# Reading a minibinder interface on a rhodanese domain, swap by swap

The target is a rhodanese domain-containing protein from Lactobacillales: MYNSVTTKEFMALAEKEPLDVLDLRDPDFVDSFDLLENSKVTRIPLTQLPNRLSQLDKGKTYYLFTEFGGRSKTMAQFLRNKGFQVANVIGGTSAYRRYVAS

The starting binder is a 63-residue minibinder: MERFVINVEEKGHTFRLTVEPDPDNPFLVKAIIEKNGKGKVKEFKDYEEALDFFLEFVLKQTQ

Co-folded model of the target and the binder:
Amino acid sequence: MYNSVTTKEFMALAEKEPLDVLDLRDPDFVDSFDLLENSKVTRIPLTQLPNRLSQLDKGKTYYLFTEFGGRSKTMAQFLRNKGFQVANVIGGTSAYRRYVAS
Amino acid sequence: MERFVINVEEKGHTFRLTVEPDPDNPFLVKAIIEKNGKGKVKEFKDYEEALDFFLEFVLKQTQ
């Protein structure tokens, strides 16, 4: 399992099966992940995630989205040290939206 | 932004992050970063930067 995946790699994985996604963006963002067709999205703001680890399943792999992909790398390493399976999505929701709109 | 607190227990140590708006600089946040009740104060651009620093600190302290 790579520590990070590109949007293209993420979409290739999502084509094969539904993926579990953590949307870590600030709740004040108005857009949704409606464009993420085959995945289950759970919304947990980045700053709340360390206090909500009981909501995560260690048997699942989670793909971490922030707005631009830069603020989840350390969080991903922290979660892996706690025994979770996670990957940071490079470029975040911004890159995802550009990819799917093209 | 309101004050927020994160507590992390790792390998027998207790870590705490407390972040609030910096009363002396409206463009910054002030964070108290503690290990086992001993802490330091640092300033950051926003709460996500403070959180990132805190998690890196926890990772380094528990390697």

Every structure here, and every effect on binding, is a computational prediction rather than a measurement.

The site is mostly helical. The target offers nonpolar surface at Leu46, Pro50, Met75 and Phe78, polar groups at Thr47, Asn51, Thr74, Gln77 and Asn81, and positive charges at Arg71 and Lys82. The binder meets it with its first strand and its helix. Each design below is compared with the parent sequence, meaning the best one so far.

## Design 1: E48P/L55M

Is E48P/L55M something I'd regret ordering?

Result: Probably; predicted binding gets far worse. In the parent, binder Glu48 rests against target Leu46 and Arg71, and binder Leu55 against target Met75 and Phe78. The variant cannot be placed reliably on the target. Proline may disturb the helix, or methionine may fit less well than leucine, but the two effects cannot be separated.

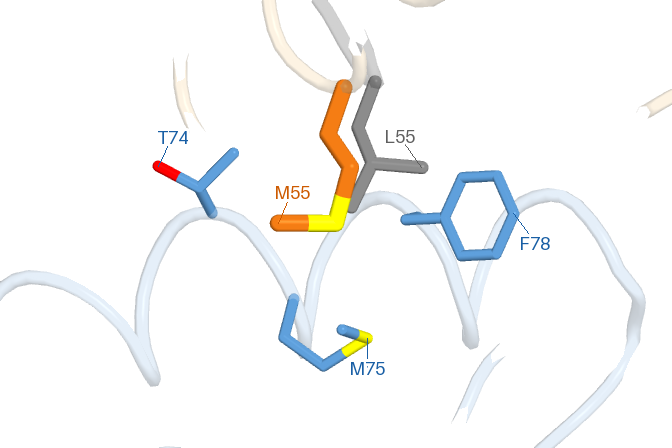
L55M beside target Thr74, Met75 and Phe78, with the old side chain gray, the new one orange and the target's residues blue. In every panel, a dashed line is a polar contact in that particular model; the description keeps to bonds found in a majority of the models.

## Design 2: V5T

Would the V5T variant outcompete the parent sequence for the target?

Result: Plausibly not; the predictions are evenly matched, so the parent stays. Binder residue 5, on the first strand, hydrogen-bonds to target Asn51 through its backbone. Threonine keeps that bond and has much the same branched shape as valine, which may be why little changes.

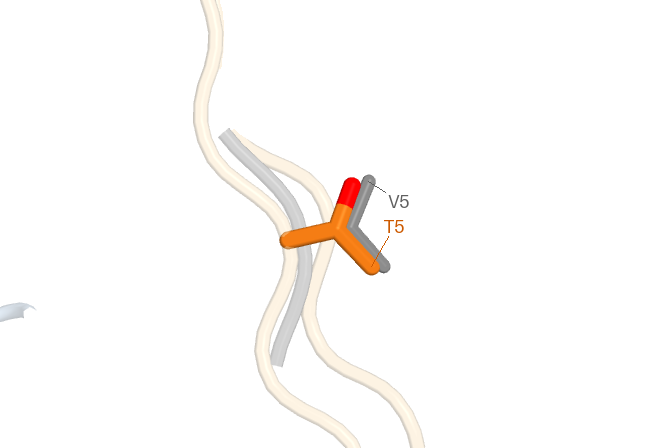
A close-up of the binder's V5T swap.

## Design 3: N7Y/V8Y

How would you characterise the impact of N7Y/V8Y on the bound state?

Result: The bound state is predicted to be destabilised. Binder Val8 touches target Phe78, while the larger Tyr8 reaches target Pro50 too. The backbone bond to target Asn51 moves from binder Val5 to Tyr7, and binder Glu9 loses its backbone bond to target Lys82. The two rings may shift the strand at a cost that the added packing does not repay.

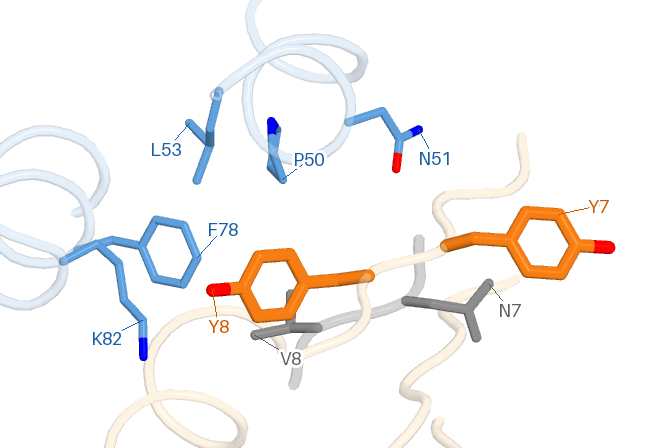
N7Y/V8Y with target Pro50, Asn51, Leu53, Phe78 and Lys82.

## Design 4: E56D

As far as binding goes, would I regret ordering E56D?

Result: Not really; predicted binding is about the same, and the parent stays. Glu56, on the binder's helix, only grazes target Thr74, as does aspartate. Shortening a marginal side chain while keeping its charge seems to matter little.

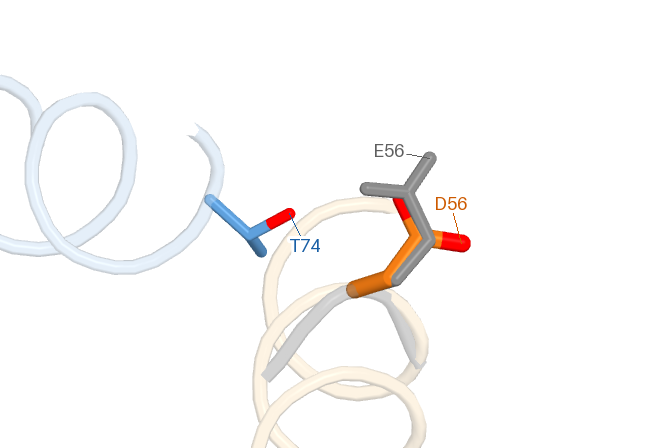
E56D beside target Thr74.

## Design 5: E10F

Would E10F beat the parent sequence to the target?

Result: No, it is predicted to lose. Glu10, on the binder's first strand, lies against target Lys82 and forms a salt bridge with it. Phenylalanine gives up both interactions and leans on target Asn81 instead. A nonpolar ring beside a polar amide is probably a poor exchange for a charge pair.

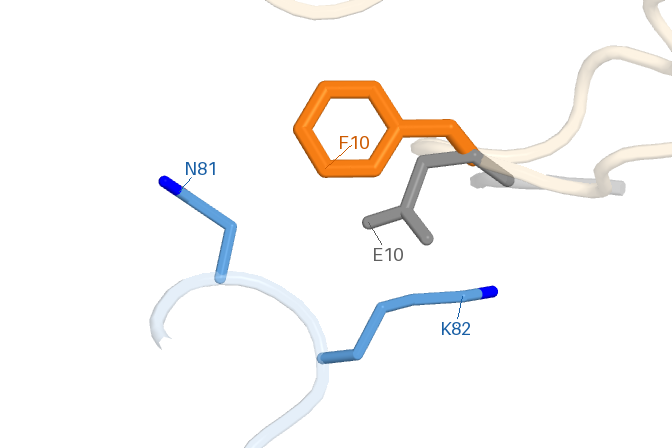
E10F with target Asn81 and Lys82.

## Design 6: F53K/E56K

What does F53K/E56K do to the bound state?

Result: The modelled bound state is stabilised, and this design becomes the parent sequence. The contacts do not explain why. On the binder's helix, residue 53 has no lasting contact with the target before or after, and residue 56 still just brushes target Thr74. The pair removes a nonpolar ring and shifts the binder's charge in the positive direction, but neither swap can take the credit alone.

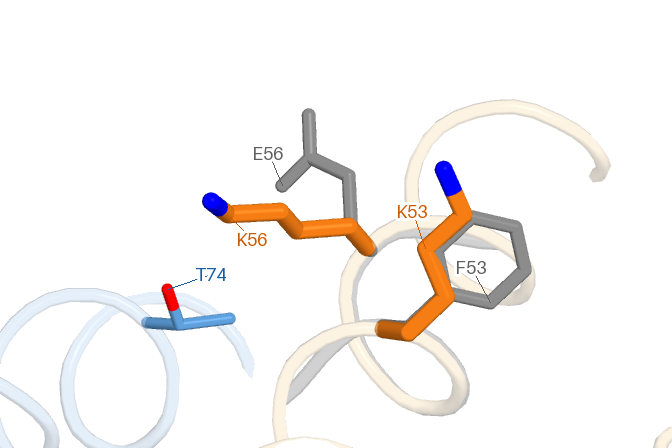
F53K/E56K with target Thr74.

## Design 7: F4L

Is F4L an order I'd come to regret?

Result: No, it improves predicted binding and is carried forward. Phe4, on the binder's first strand, sits against target Thr47, whereas leucine only skims target Thr47, Gln48 and Asn51. Meanwhile binder Leu51 gains contact with target Pro50, and binder Leu59 loses target Asn81. A smaller side chain that is still nonpolar may let the neighbouring surfaces settle together better.

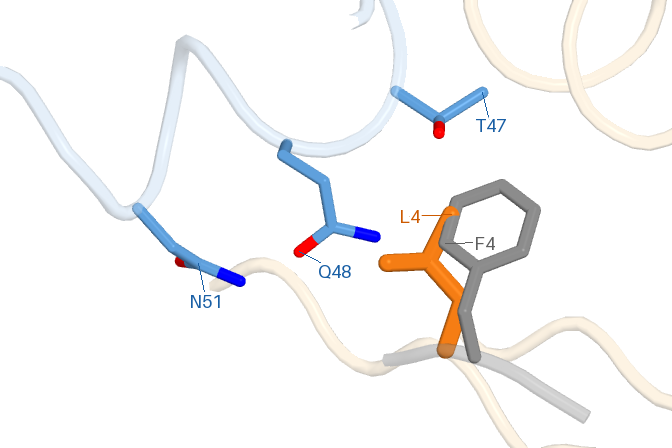
F4L with target Thr47, Gln48 and Asn51.

## Design 8: E43R

Would the E43R variant win the target from the parent sequence?

Result: Plausibly not; they are computed to be about level, and the swap is left behind. Binder residue 43 lies on the fourth strand, where neither glutamate nor arginine keeps in touch with the target. That probably explains why even a charge reversal is tolerated.

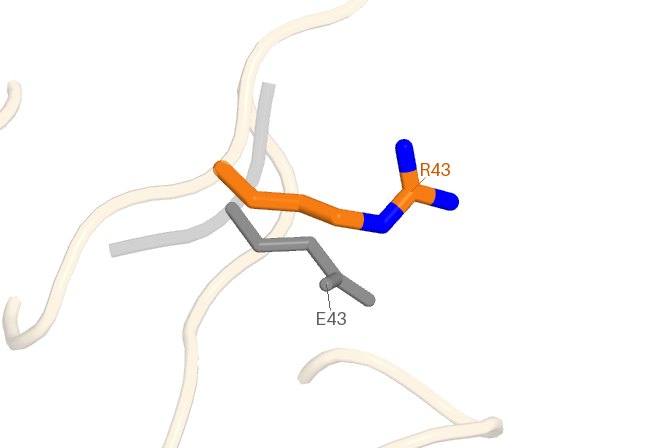
A close-up of the binder's E43R swap.

## Design 9: Y47F/L55Q

How does the bound state respond to Y47F/L55Q?

Result: It is predicted to be greatly destabilised, and no dependable bound arrangement emerges. In the parent's helix, Tyr47 makes only glancing contact with target Thr47, while binder Leu55 nestles among target Thr74, Met75 and Phe78. Putting a polar amide into that largely nonpolar patch is the likelier cause, although the loss of the tyrosine hydroxyl is not tested separately.

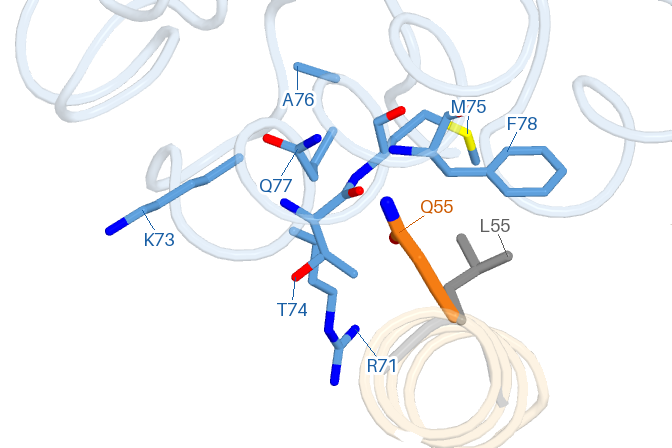
L55Q, laid onto the parent's pose, with target residues including Thr74, Met75 and Phe78.

## Design 10: E48Y/E49D

Would I be sorry to have ordered E48Y/E49D?

Result: Not really; expected binding is essentially unchanged, and the parent stays. On the binder's helix, Tyr48 gives up glutamate's salt bridge to target Arg71, but still lies against target Leu46 and Arg71 and adds Thr47. Binder Asp49 loses the faint contact that Glu49 has with that arginine. Extra packing may offset the lost charge pair, or the pair may be worth little.

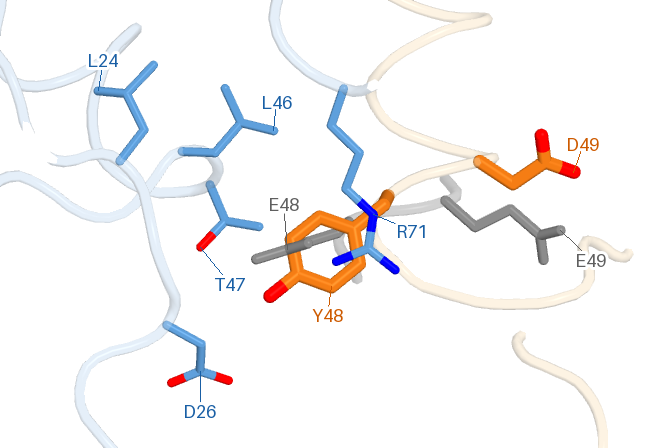
E48Y/E49D with target Leu24, Asp26, Leu46, Thr47 and Arg71.

## Design 11: L4K

Could L4K outcompete the parent sequence?

Result: No, it is predicted to lose by a wide margin. Binder Lys4 still grazes target Thr47 but no longer reaches Gln48 or Asn51, and binder Leu51 leaves target Pro50. Binder Tyr47 and Leu59 gain packing against target Thr47 and Asn81, respectively. These modest shifts hardly explain so large a drop. Since leucine and phenylalanine both fare better, the position may tolerate a positive charge poorly.

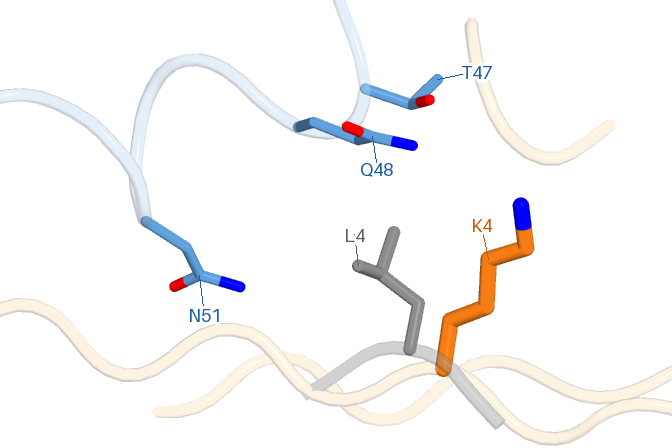
L4K with target Thr47, Gln48 and Asn51.

## Design 12: E48I

How would you describe the effect of E48I on the bound state?

Result: Its computed stability is about the same, so the parent keeps Glu48. Binder Ile48 preserves the packing against target Leu46 and Arg71 but cannot form the salt bridge. Together with the tyrosine variant, this suggests that a side chain covering this surface can do without a negative charge.

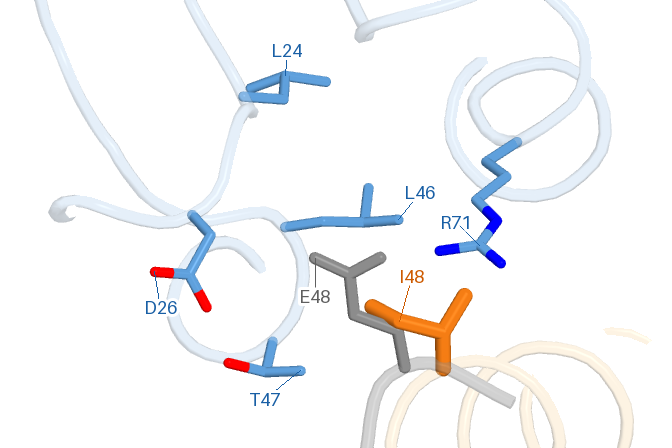
E48I with target Leu24, Asp26, Leu46, Thr47 and Arg71.

## Design 13: V5M/I6W

Is V5M/I6W something I'd regret, binding-wise?

Result: Probably; binding is predicted to be much worse. Binder Met5 keeps the backbone bond to target Asn51. Binder Trp6 keeps isoleucine's contact with target Pro50, hydrogen-bonds to that residue's backbone and reaches target Phe78, so the contacts alone would suggest a gain. The bulky indole may crowd the interface, or losing two beta-branched residues may weaken the strand.

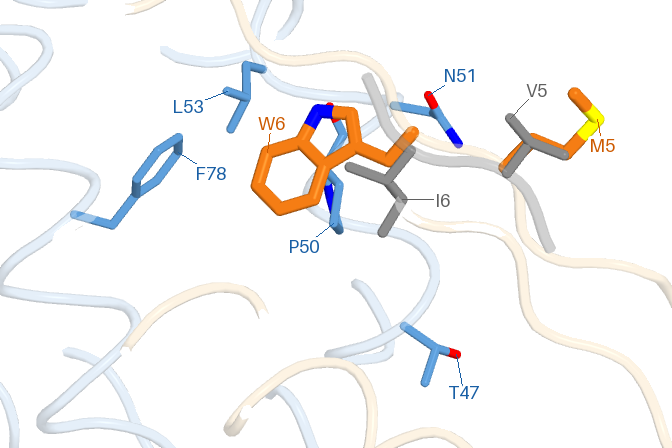
V5M/I6W with target Thr47, Pro50, Asn51, Leu53 and Phe78.

## Design 14: I6Y

Would I6Y displace the parent sequence from the target?

Result: Plausibly not; they look evenly matched in the prediction, and the parent stays. Binder Tyr6 remains on target Pro50 and adds both packing against target Thr47 and a hydrogen bond to its backbone. Position 6 can therefore hold an aromatic ring, although the added contacts bring no clear benefit.

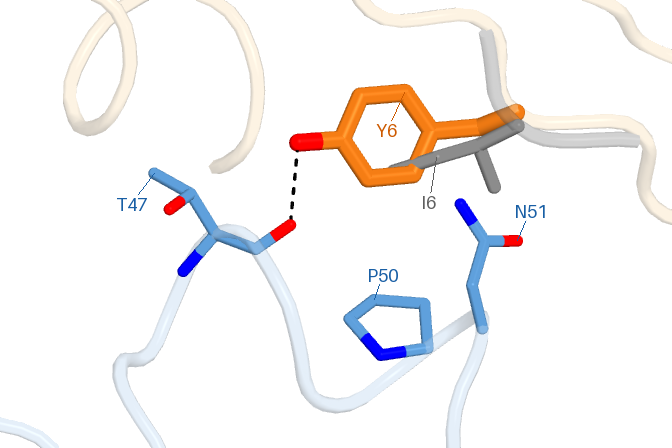
I6Y with target Thr47, Pro50 and Asn51.

## Design 15: D52H

What impact does D52H have on the bound state?

Result: Its predicted stability is essentially unaltered, and the swap is not kept. Asp52, on the binder's helix, touches target Arg71 and hydrogen-bonds to target Thr74. Histidine rests against both without the bond, so contact from its ring may make up for the lost polar interaction.

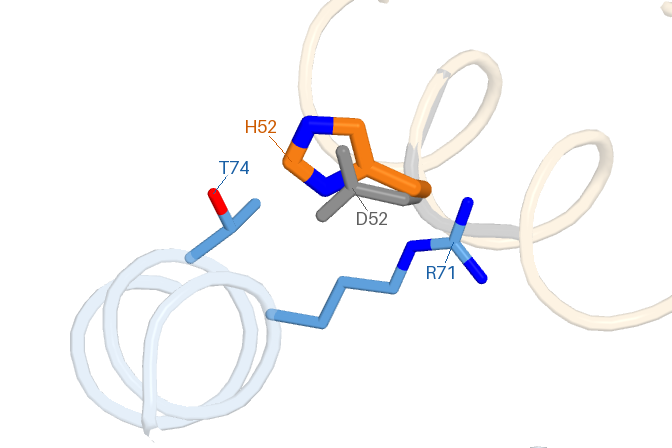
D52H with target Arg71 and Thr74.

## Design 16: L51V

Would I regret putting L51V on order?

Result: No, predicted binding improves, and the swap is kept. Leu51, on the binder's helix, contacts target Leu46, Thr47 and Pro50, while valine retains only Thr47. Binder Lys56 now settles against target Thr74, and binder Glu48 loses its packing against target Arg71 but keeps the salt bridge. The shorter side chain may let the helix seat more comfortably.

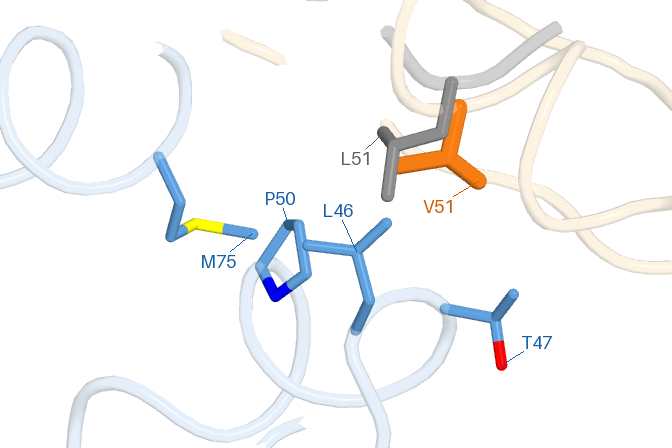
L51V with target Leu46, Thr47, Pro50 and Met75.

## F4L/L51V/F53K/E56K and what this target wants

The best design overall, predicted to bind far better than the start, carries F4L/L51V/F53K/E56K: MERLVINVEEKGHTFRLTVEPDPDNPFLVKAIIEKNGKGKVKEFKDYEEAVDKFLKFVLKQTQ

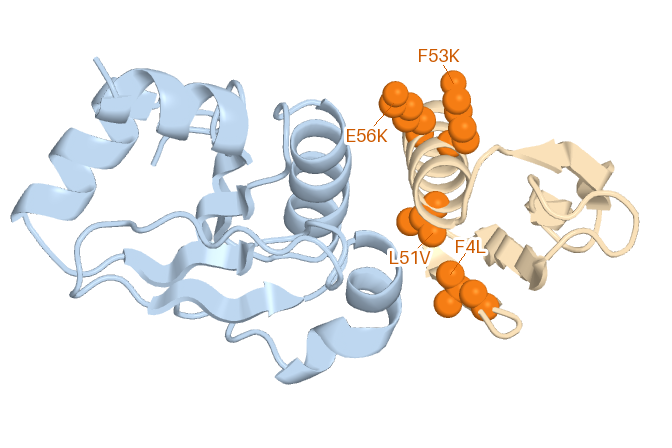
The whole final complex, with the target pale blue, the binder pale orange and the side chains changed by F4L/L51V/F53K/E56K as orange spheres.

The final interface is modelled with confidence. Along the binder's first strand, the predictions favor backbone bonds from residues 5 and 9 to target Asn51 and Lys82, with nonpolar Ile6 and Val8 covering target Pro50 and Phe78. They also favor glutamate at binder position 10 to pair with target Lys82, and leucine over phenylalanine at position 4.

Along the binder's helix, they favor a small Val51 against target Thr47 and retain Leu55 on target Met75 and Phe78, with binder Leu59 on target Gln77. Lysines at binder positions 53 and 56 help when introduced together. Binder positions 48 and 52 are more permissive, accepting other side chains that stay in contact with target Arg71.

The predictions argue against lysine at binder position 4 and phenylalanine at position 10. Paired swaps give less specific warnings: be wary of replacing binder Leu55, putting proline in the helix, or enlarging neighbouring strand residues together. Against this target, a well-fitting side chain appears to count for more than one that simply makes more contacts.